Target: SprT-like domain-containing protein, possibly a single domain of it.

Target sequence: MPQPHKIQFSVIDSNEVMGYFHTEPMRIEIDKMCNSFLKIFETMMHECIHVYLYKANHSDFDQHNAKFDRLAKRICDIYNFNLEEF

Starting binder sequence: DEPVKEFRRKQAEIMKEVDEIEESGNFNKEKLKKAMSKILKVVLRYLAAEDGDDDEDDFDDLDIDFSGLPDFDYLEIIRSFKKSFKKALKNQ

The two are predicted to dock like this:
């Protein structure tokens, strides 16, 4: 049977990045530095762009390439996030 | 322009579901987690549509598992999301 596509969320204490998307298995880590509900939400949106790029077979899915930057701008415009902090 | 309009419509539908949960006074973490999962899936479908990639739009079957997060106040996260979305609507 094919396995369902699954993304697991967890909390980490890295003090280096607000969030991180890993593959195999797909998981998103939210850092404890996210000290507000808005920042947790922003971080989730940021990592969703990496998820999309990975699922769309972009080999540089984990980089802030030009496509990431364009999609990030769209998300920030919709949700009223500060693109420079995103 | 069309992907943004569809995205906003879908998000408004989810916000109405959350409002109904809040009005019921019967907060259920599983219902809130499901609403959060719907929000993220709508975002992913929007990203695909905005990117112009029609053949990788299979996010409906994605299983988003929040069990590894501590007991956040998921309602406050969703309320922050709704606040940001309402601001965007007023500016249009």
């Amino acid at each position: 049977m094919p396995q369902p596509h699954k993304i697991q969320f967890s909390v980490i204490d890295s003090n280096e990045v607000m969030g991180y998307f890993h593959t195999e298995p797909m998981r998103i880590e939210i850092d404890k530095m996210c000290n507000s509900f808005l920042k947790i939400f922003e971080t989730m949106m940021h990592e969703c762009i990496h998820v999309y790029l990975y699922k769309a077979n972009h080999s540089d899915f984990d980089q802030h390439n030009a496509k990431f930057d364009r999609l990030a701008k769209r998300i920030c415009d919709i949700y009223n996030f500060n693109l420079e902090e995103f | 322009d069309e992907p943004v309009k569809e995205f906003r419509r879908k998000q408004a539908e989810i916000m109405k579901e959350v409002d109904e949960i809040e009005e019921s006074g019967n907060f259920n973490k599983e219902k809130l987690k499901k609403a959060m999962s719907k929000i993220l899936k709508v975002v992913l479908r929007y990203l695909a549509a905005e990117d112009g990639d029609d053949d990788e739009d299979d996010f409906d079957d994605l299983d988003i598992d929040f069990s590894g997060l501590p007991d956040f106040d998921y309602l406050e996260i969703i309320r922050s999301f709704k606040k940001s979305f309402k601001k965007a609507l007023k500016n249009q």

All structures and binding effects described here were computed, not measured.

## Candidate 1

L44F + I77L + S84E was applied to the starting binder, the first baseline. Binder Leu44 had packed against target Cys48, Val51 and Tyr52, Ile77 against target Phe37, and Ser84 against target Tyr79. In this binder, the swaps were predicted to reduce binding. Phe44 traded target Val51 for Ile49 and Ile75, Leu77 kept its partner, and Glu84 only grazed target Tyr79. The pose shifted, perhaps to accommodate the bulkier ring.

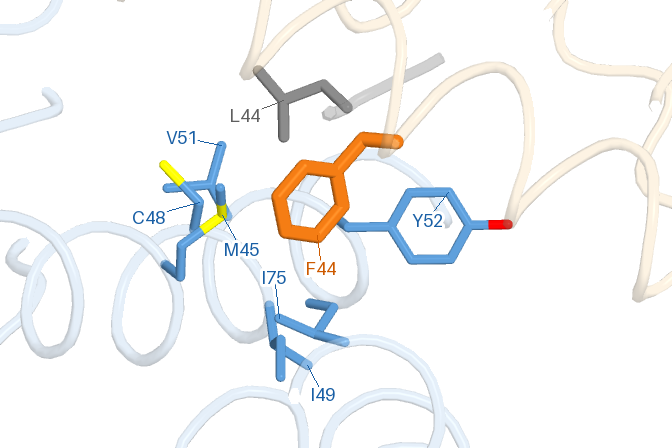
L44F, with the old side chain gray, the new one orange, and target residues including Cys48, Val51 and Tyr52 blue. In every panel, a dashed line is a polar contact in that particular model; the description keeps to bonds found in a majority of the models.

## Candidate 2

L40H + V43I + D51S altered the second helix. Leu40 had contacted target Phe9 and Cys48, and Val43 target Met45. Asp51 had hydrogen-bonded to target Tyr52 and formed salt bridges with Lys67 and Arg70. Predicted target engagement fell far below the baseline. Ile43 kept its contact, but His40 lost target Phe9, Ser51 kept only target Tyr52, and the binder moved. Lost charge pairing and a polar ring in a hydrophobic site were both plausible causes.

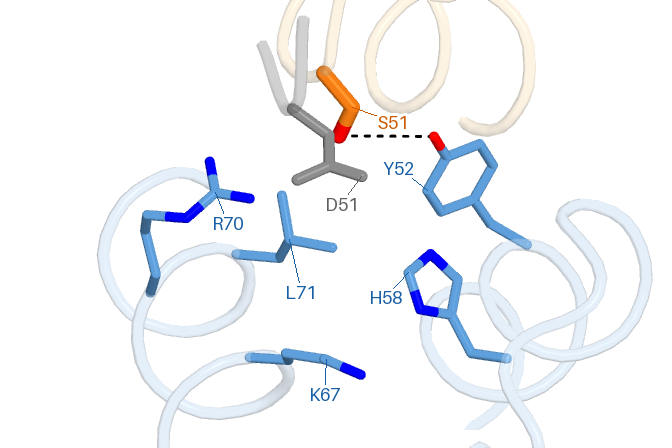
D51S beside target Tyr52, Lys67 and Arg70.

## Candidate 3

Q11M + D63E + D65S replaced Gln11, which hydrogen-bonded to target Tyr79, and two aspartates on the binder strand that paired with target His5, Ile7 and Phe9. Asp65 had also formed a salt bridge with target Lys6. Following these swaps, the binder was expected to bind more weakly. Backbone pairing survived and Glu63 took over the salt bridge. The cost may have come from the hydrogen bond Met11 could not make, or from Ser65 no longer packing on target Lys6 and Gln8.

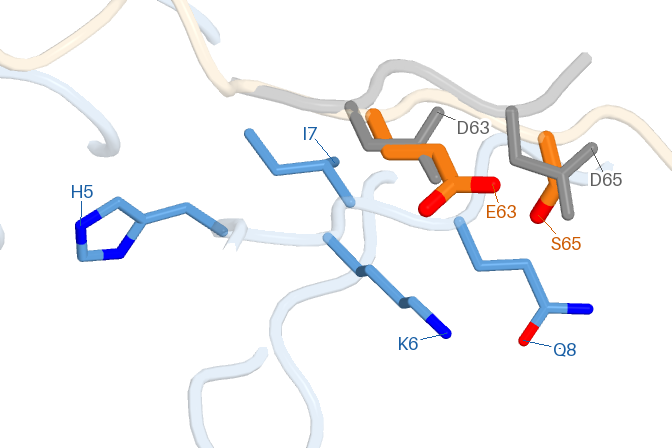
D65S and D63E along target His5, Lys6, Ile7 and Gln8.

## Candidate 4

In L47K + S80R + F81L, the original Leu47 had sat among target Ile49, Tyr52, Leu71 and Ile75. Ser80 had grazed target Phe37 and Leu38, and Phe81 had packed on target Phe41 and Tyr79. The swaps sharply reduced predicted binding. No reliable pose emerged, leaving the cause uncertain, although burying a charged lysine in that hydrophobic pocket would probably be costly.

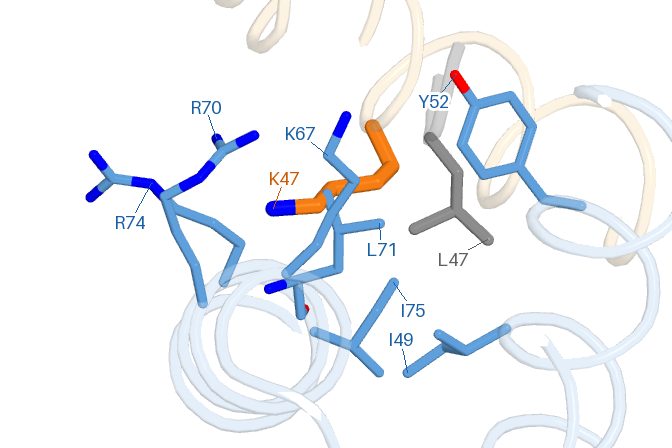
L47K, laid onto the earlier pose, among target Ile49, Tyr52, Leu71 and Ile75.

## Candidate 5

E56Y + F59H + S80N changed Phe59, a loop residue resting on target Tyr52 and Lys55, and the largely unengaged Glu56 and Ser80. Computed engagement was reduced relative to the baseline. Tyr56 took over the partners of Phe59, His59 only brushed target His5, and Asn80 made no stable contact. The pose shifted and binder residue 63 lost its backbone bond to target His5, suggesting that the rearranged loop disturbed the neighboring strand.

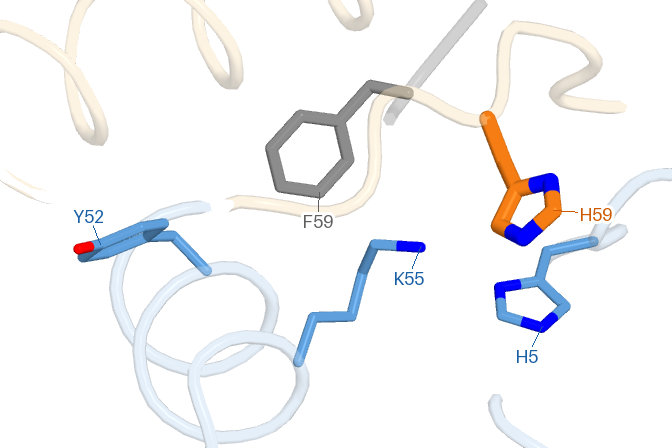
F59H near target His5, Tyr52 and Lys55.

## Candidate 6

L47S + E50W + F81Y altered the pocket residue Leu47, Phe81 beside target Phe41 and Tyr79, and Glu50, which packed on target Leu71 and formed a salt bridge with Arg74. Following these swaps, modelled binding was much weaker, and the binder could not be placed with confidence. Serine would probably leave the pocket underfilled, but its effect was not isolated.

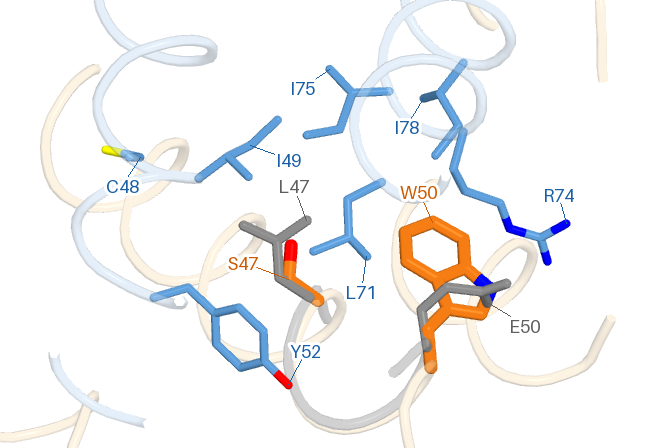
L47S and E50W near target Ile49, Tyr52, Leu71 and Arg74.

## Candidate 7

V43I + E50W + S67L replaced Val43 at target Met45, Glu50 at target Leu71 and Arg74, and Ser67, which skimmed target Gln8. In this binder, the combination was predicted to reduce binding greatly. Ile43 kept its partner, Trp50 lay across target Arg70, Leu71 and Arg74 without a salt bridge, and Leu67 packed on target Gln8 and bonded to the Phe9 backbone. Binder Leu69 left target Phe9 and Ser10. These mixed changes did not readily explain so large a drop.

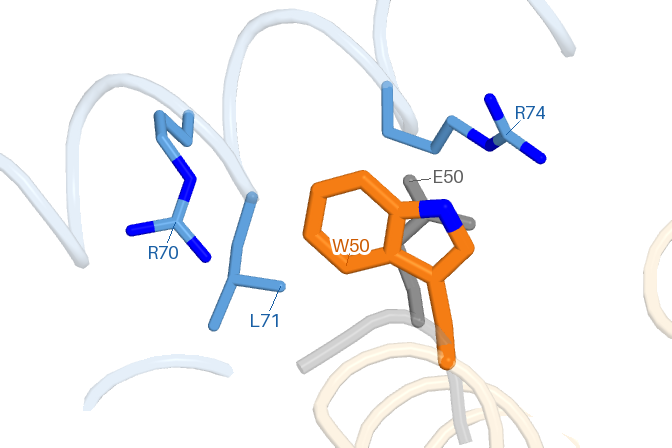
E50W against target Arg70, Leu71 and Arg74.

## Candidate 8

E56F + I77L + K87S involved the unengaged Glu56, Ile77 at target Phe37, and Lys87 at the edge of target Asn80. Predicted engagement was comparable to the baseline, which was kept. Phe56 reached target Tyr52, Lys55 and Ala56, Leu77 added target Ile40, and Ser87 hydrogen-bonded to target Asn80. These gains may have been offset as binder Leu44 lost its packing on target Tyr52 and Asp53 lost its hydrogen bond there.

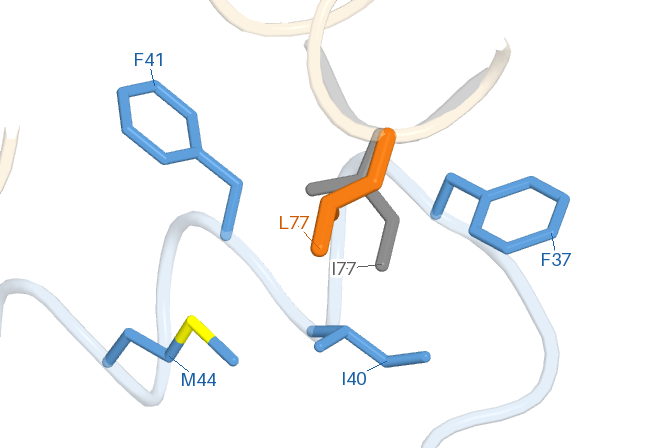
I77L near target Phe37, Ile40, Phe41 and Met44.

## Candidate 9

L62I + F66Q + L69P changed the loops flanking the binder strand. Leu62 had packed on target His5 and Ile7, Phe66 on target Phe9, and Leu69 on target Phe9 and Ser10. Following the swaps, binding was computed to be far weaker. Ile62 made only marginal contact, Gln66 and Pro69 made none that lasted, and the pose moved. Stripping hydrophobic cover from the target strand was a likely cause.

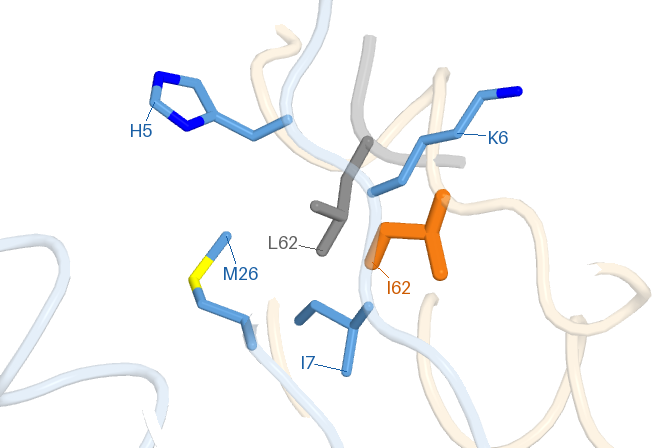
L62I beside target His5, Lys6 and Ile7.

## Candidate 10

F59L + D73Y + K87R replaced Phe59 at target Tyr52 and Lys55, Asp73 at target Phe37, and Lys87 near target Asn80. The swaps left predicted binding essentially unaltered and were not kept. Leu59 held only target Lys55, Tyr73 moved to target Val11 and Ile40, and Arg87 stayed peripheral. Gains and losses appeared to balance, and position 59 seemed not to require a ring.

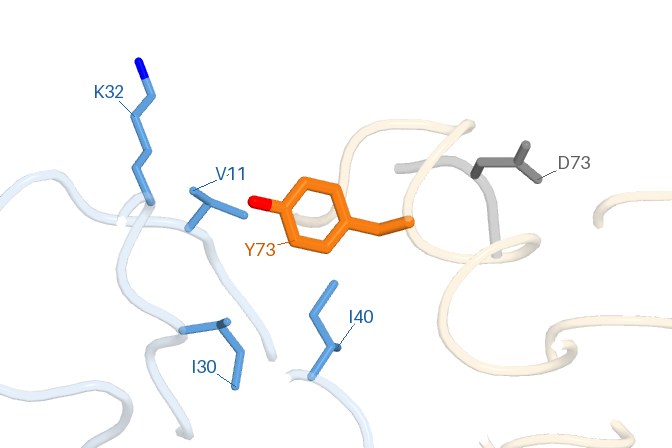
D73Y near target Val11 and Ile40, with the old binder laid onto the new pose.

## Candidate 11

L44V + A48G + D63L altered Leu44 and Ala48, both packed on target Tyr52, and Asp63, backbone-bonded to target His5 and Ile7. Modelled engagement dropped steeply relative to the baseline. Val44 and Gly48 scarcely reached target Tyr52, Val44 lost target Cys48 and Val51, and Leu63 lost the bond to target His5. Thinner helix packing and a frayed strand end probably both contributed.

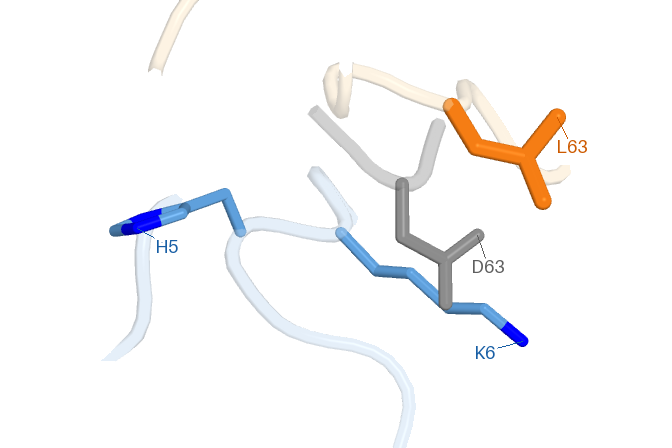
D63L beside target His5 and Lys6.

## Candidate 12

D63E + P70V + K87A changed Asp63 on the paired strand, Pro70 at target Val11, and Lys87 near target Asn80. Following these swaps, the binder was predicted to bind more strongly, and it became the baseline. Glu63 preserved the strand contacts, while Val70 and Ala87 made only glancing ones. Binder Ile77 gained target Ile40 and Ser80 gained target Phe37, so the benefit may have been indirect, through a better-seated third helix.

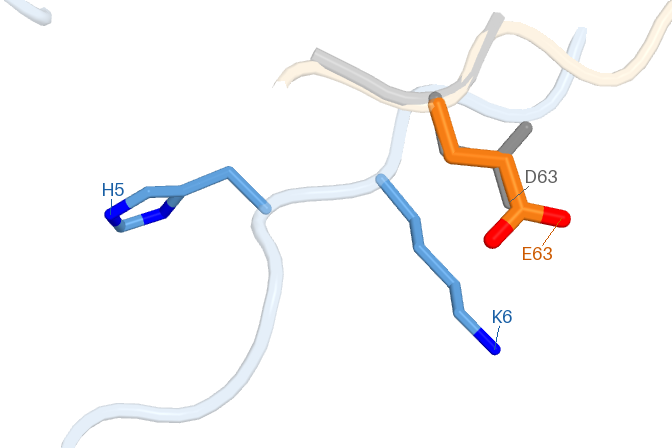
D63E beside target His5 and Lys6.

## Candidate 13

Y46L + E50F + A88G replaced Tyr46 at target Ile75 and Ile78, Glu50 at target Leu71 and Arg74, and Ala88 at target Ile78 and Tyr79. In this binder, the swaps made little difference to predicted binding and were not retained. Leu46 and Gly88 mostly withdrew, and Phe50 packed on target Arg74 without a salt bridge. New hydrogen bonds, from binder Asp51 to target His58 and binder Ser80 to the target Leu38 backbone, may have compensated.

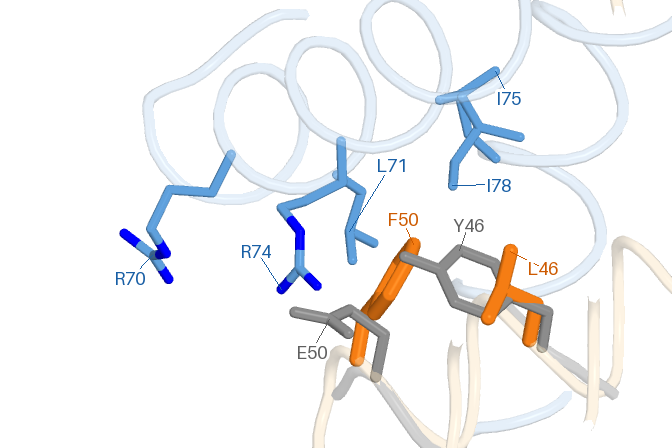
E50F and Y46L near target Arg74, Ile75 and Ile78.

## Candidate 14

Q11S + A87D + A88R altered Gln11, hydrogen-bonded to target Tyr79, Ala87 near target Asn80, and Ala88 against target Ile78 and Tyr79. Computed engagement was greatly reduced from the baseline. Ser11 lost the hydrogen bond and Asp87 made no stable contact. Arg88 bonded to the backbone of target Tyr79 and Asn80, but the alanine's packing was gone, as was that of binder Ser84. A looser grip on target Tyr79 was a plausible explanation.

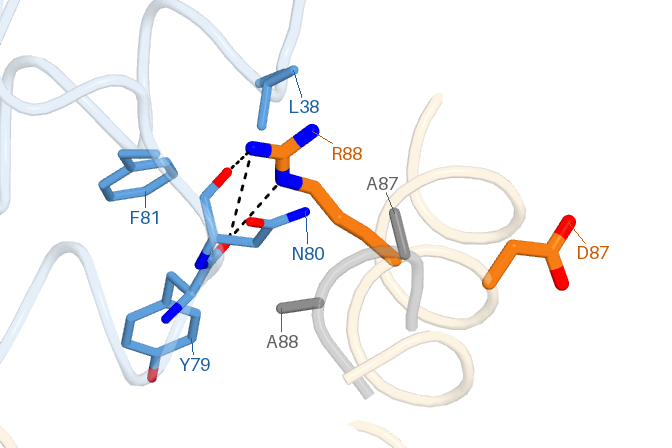
A88R and A87D near target Tyr79 and Asn80, with the old binder laid onto the new pose.

## Candidate 15

I77L + S80A + F81Y changed the third helix. Ile77 had touched target Phe37 and Ile40, Ser80 target Phe37, and Phe81 target Phe41 and Tyr79. Following the swaps, predicted binding was stronger, and the candidate became the baseline. Leu77 moved onto target Phe41 and Met44, Ala80 added target Leu38, and Tyr81 kept its partners. The helix probably fitted this hydrophobic face better. Since I77L and F81Y had also appeared in less successful candidates, the gain could be credited only to the combination.

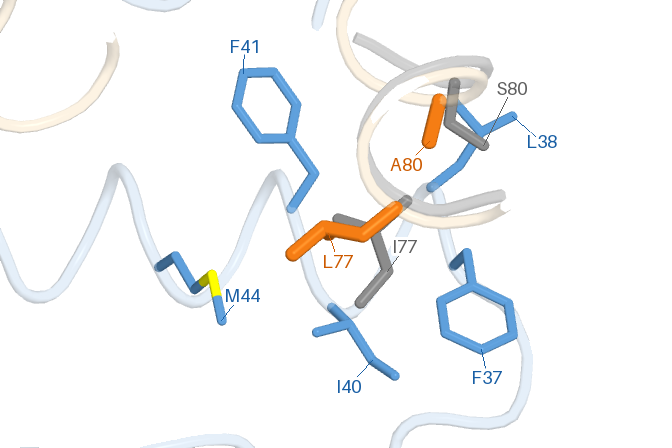
I77L and S80A against target Phe37, Leu38, Phe41 and Met44.

## Candidate 16

K29E + E50F + D53N replaced the noncontacting Lys29, Glu50 at target Leu71 and Arg74, and Asp53, hydrogen-bonded to target Tyr52. The swaps did not appreciably alter predicted binding, and the baseline stood. Glu29 remained unengaged, Asn53 kept only its packing, and Phe50 lay on target Arg70, Leu71 and Arg74. Packing by phenylalanine again appeared able to substitute for the salt bridge.

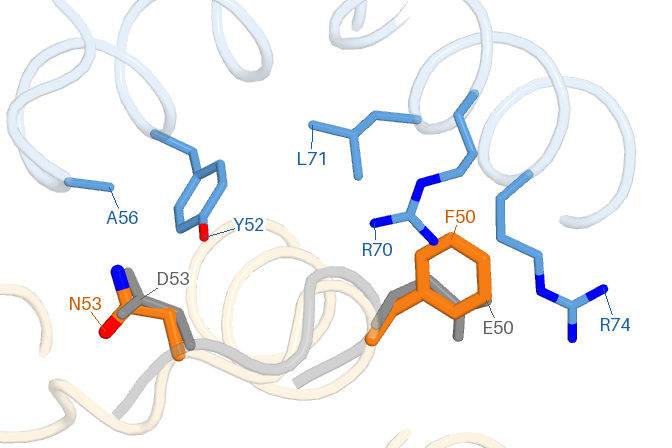
E50F and D53N near target Tyr52, Arg70, Leu71 and Arg74.

## Candidate 17

V43I + D51E + F66D changed Val43 at target Met45 and Tyr79, Asp51 at target Tyr52, Lys67 and Arg70, and Phe66 at target Phe9. Predicted engagement was lower than the baseline's. Ile43 kept its partners, Glu51 retained the salt bridges but lost the hydrogen bond to target Tyr52, and Asp66 hardly met target Phe9. Either loss could have mattered, as could V43I, which had accompanied earlier declines.

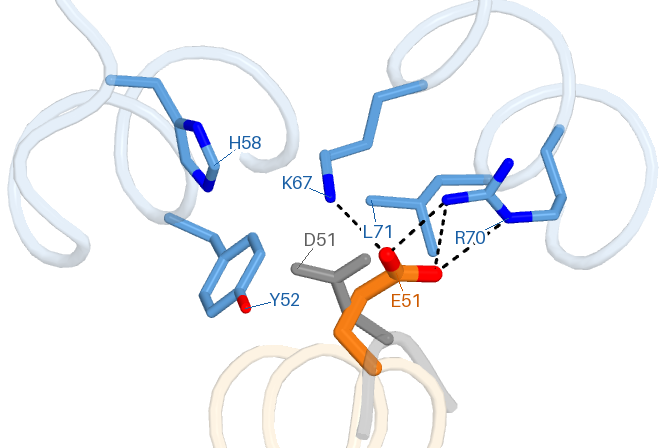
D51E beside target Tyr52, Lys67 and Arg70.

## Candidate 18

F66L + L69F + S84A replaced Phe66 and Leu69, both on target Phe9, and Ser84 at target Phe41 and Tyr79. Following these swaps, the binder was expected to bind more weakly. Leu66 moved to target Val11 and Met44, Phe69 reached target Val11, Ile30, Lys32 and Ile40, and Ala84 made only faint contact. The new packing apparently did not make up for leaving target Phe9 and Tyr79.

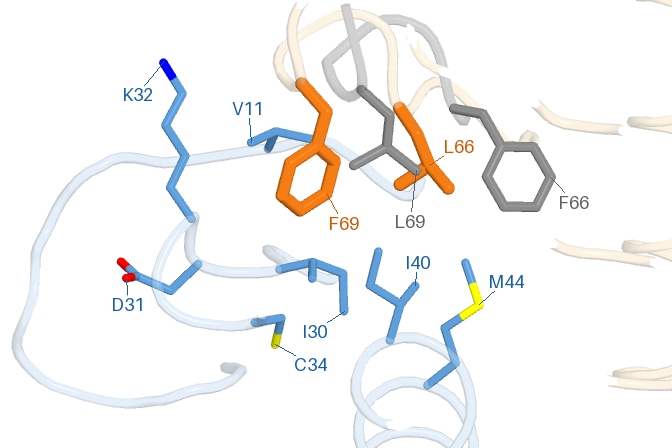
L69F and F66L near target Val11, Ile30, Ile40 and Met44, with the old binder laid onto the new pose.

## Final design

Candidate 15 was the best overall, carrying D63E + P70V + K87A + I77L + S80A + F81Y. It was predicted to bind better than the starting binder, with a confidently modelled interface.

Final sequence: DEPVKEFRRKQAEIMKEVDEIEESGNFNKEKLKKAMSKILKVVLRYLAAEDGDDDEDDFDDLEIDFSGLVDFDYLELIRAYKKSFKAALKNQ

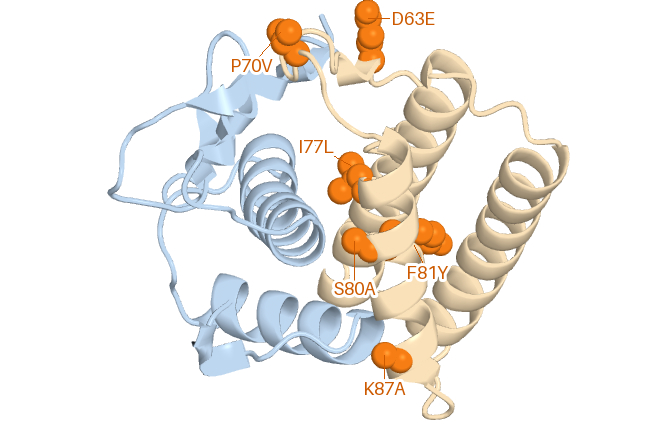
The final complex, with the target pale blue, the binder pale orange, and side chains that differ from the start as orange spheres.

Although no swap was tested alone, the predictions favored leucines at binder positions 40, 44 and 47, filling the hydrophobic surface from target Phe9 and Cys48 to Tyr52 and Ile75. They favored Asp51 facing target Tyr52, Lys67 and Arg70, and Gln11 hydrogen-bonding to target Tyr79. The binder strand did best paired with target His5 to Phe9, with acidic residues at 63 and 65 and with Leu62, Phe66 and Leu69 alongside. On the third helix, Leu77, Ala80 and Tyr81 together suited target Phe37, Leu38, Phe41 and Met44, with small residues at 84, 87 and 88.

Binder positions 50 and 59 were more permissive, accepting phenylalanine and leucine respectively. The predictions argued against polar residues at 40, 47 or 66, resizing Leu44, isoleucine at 43, tryptophan at 50, and new contacts gained at the expense of those with target Phe9, Tyr52 or Tyr79.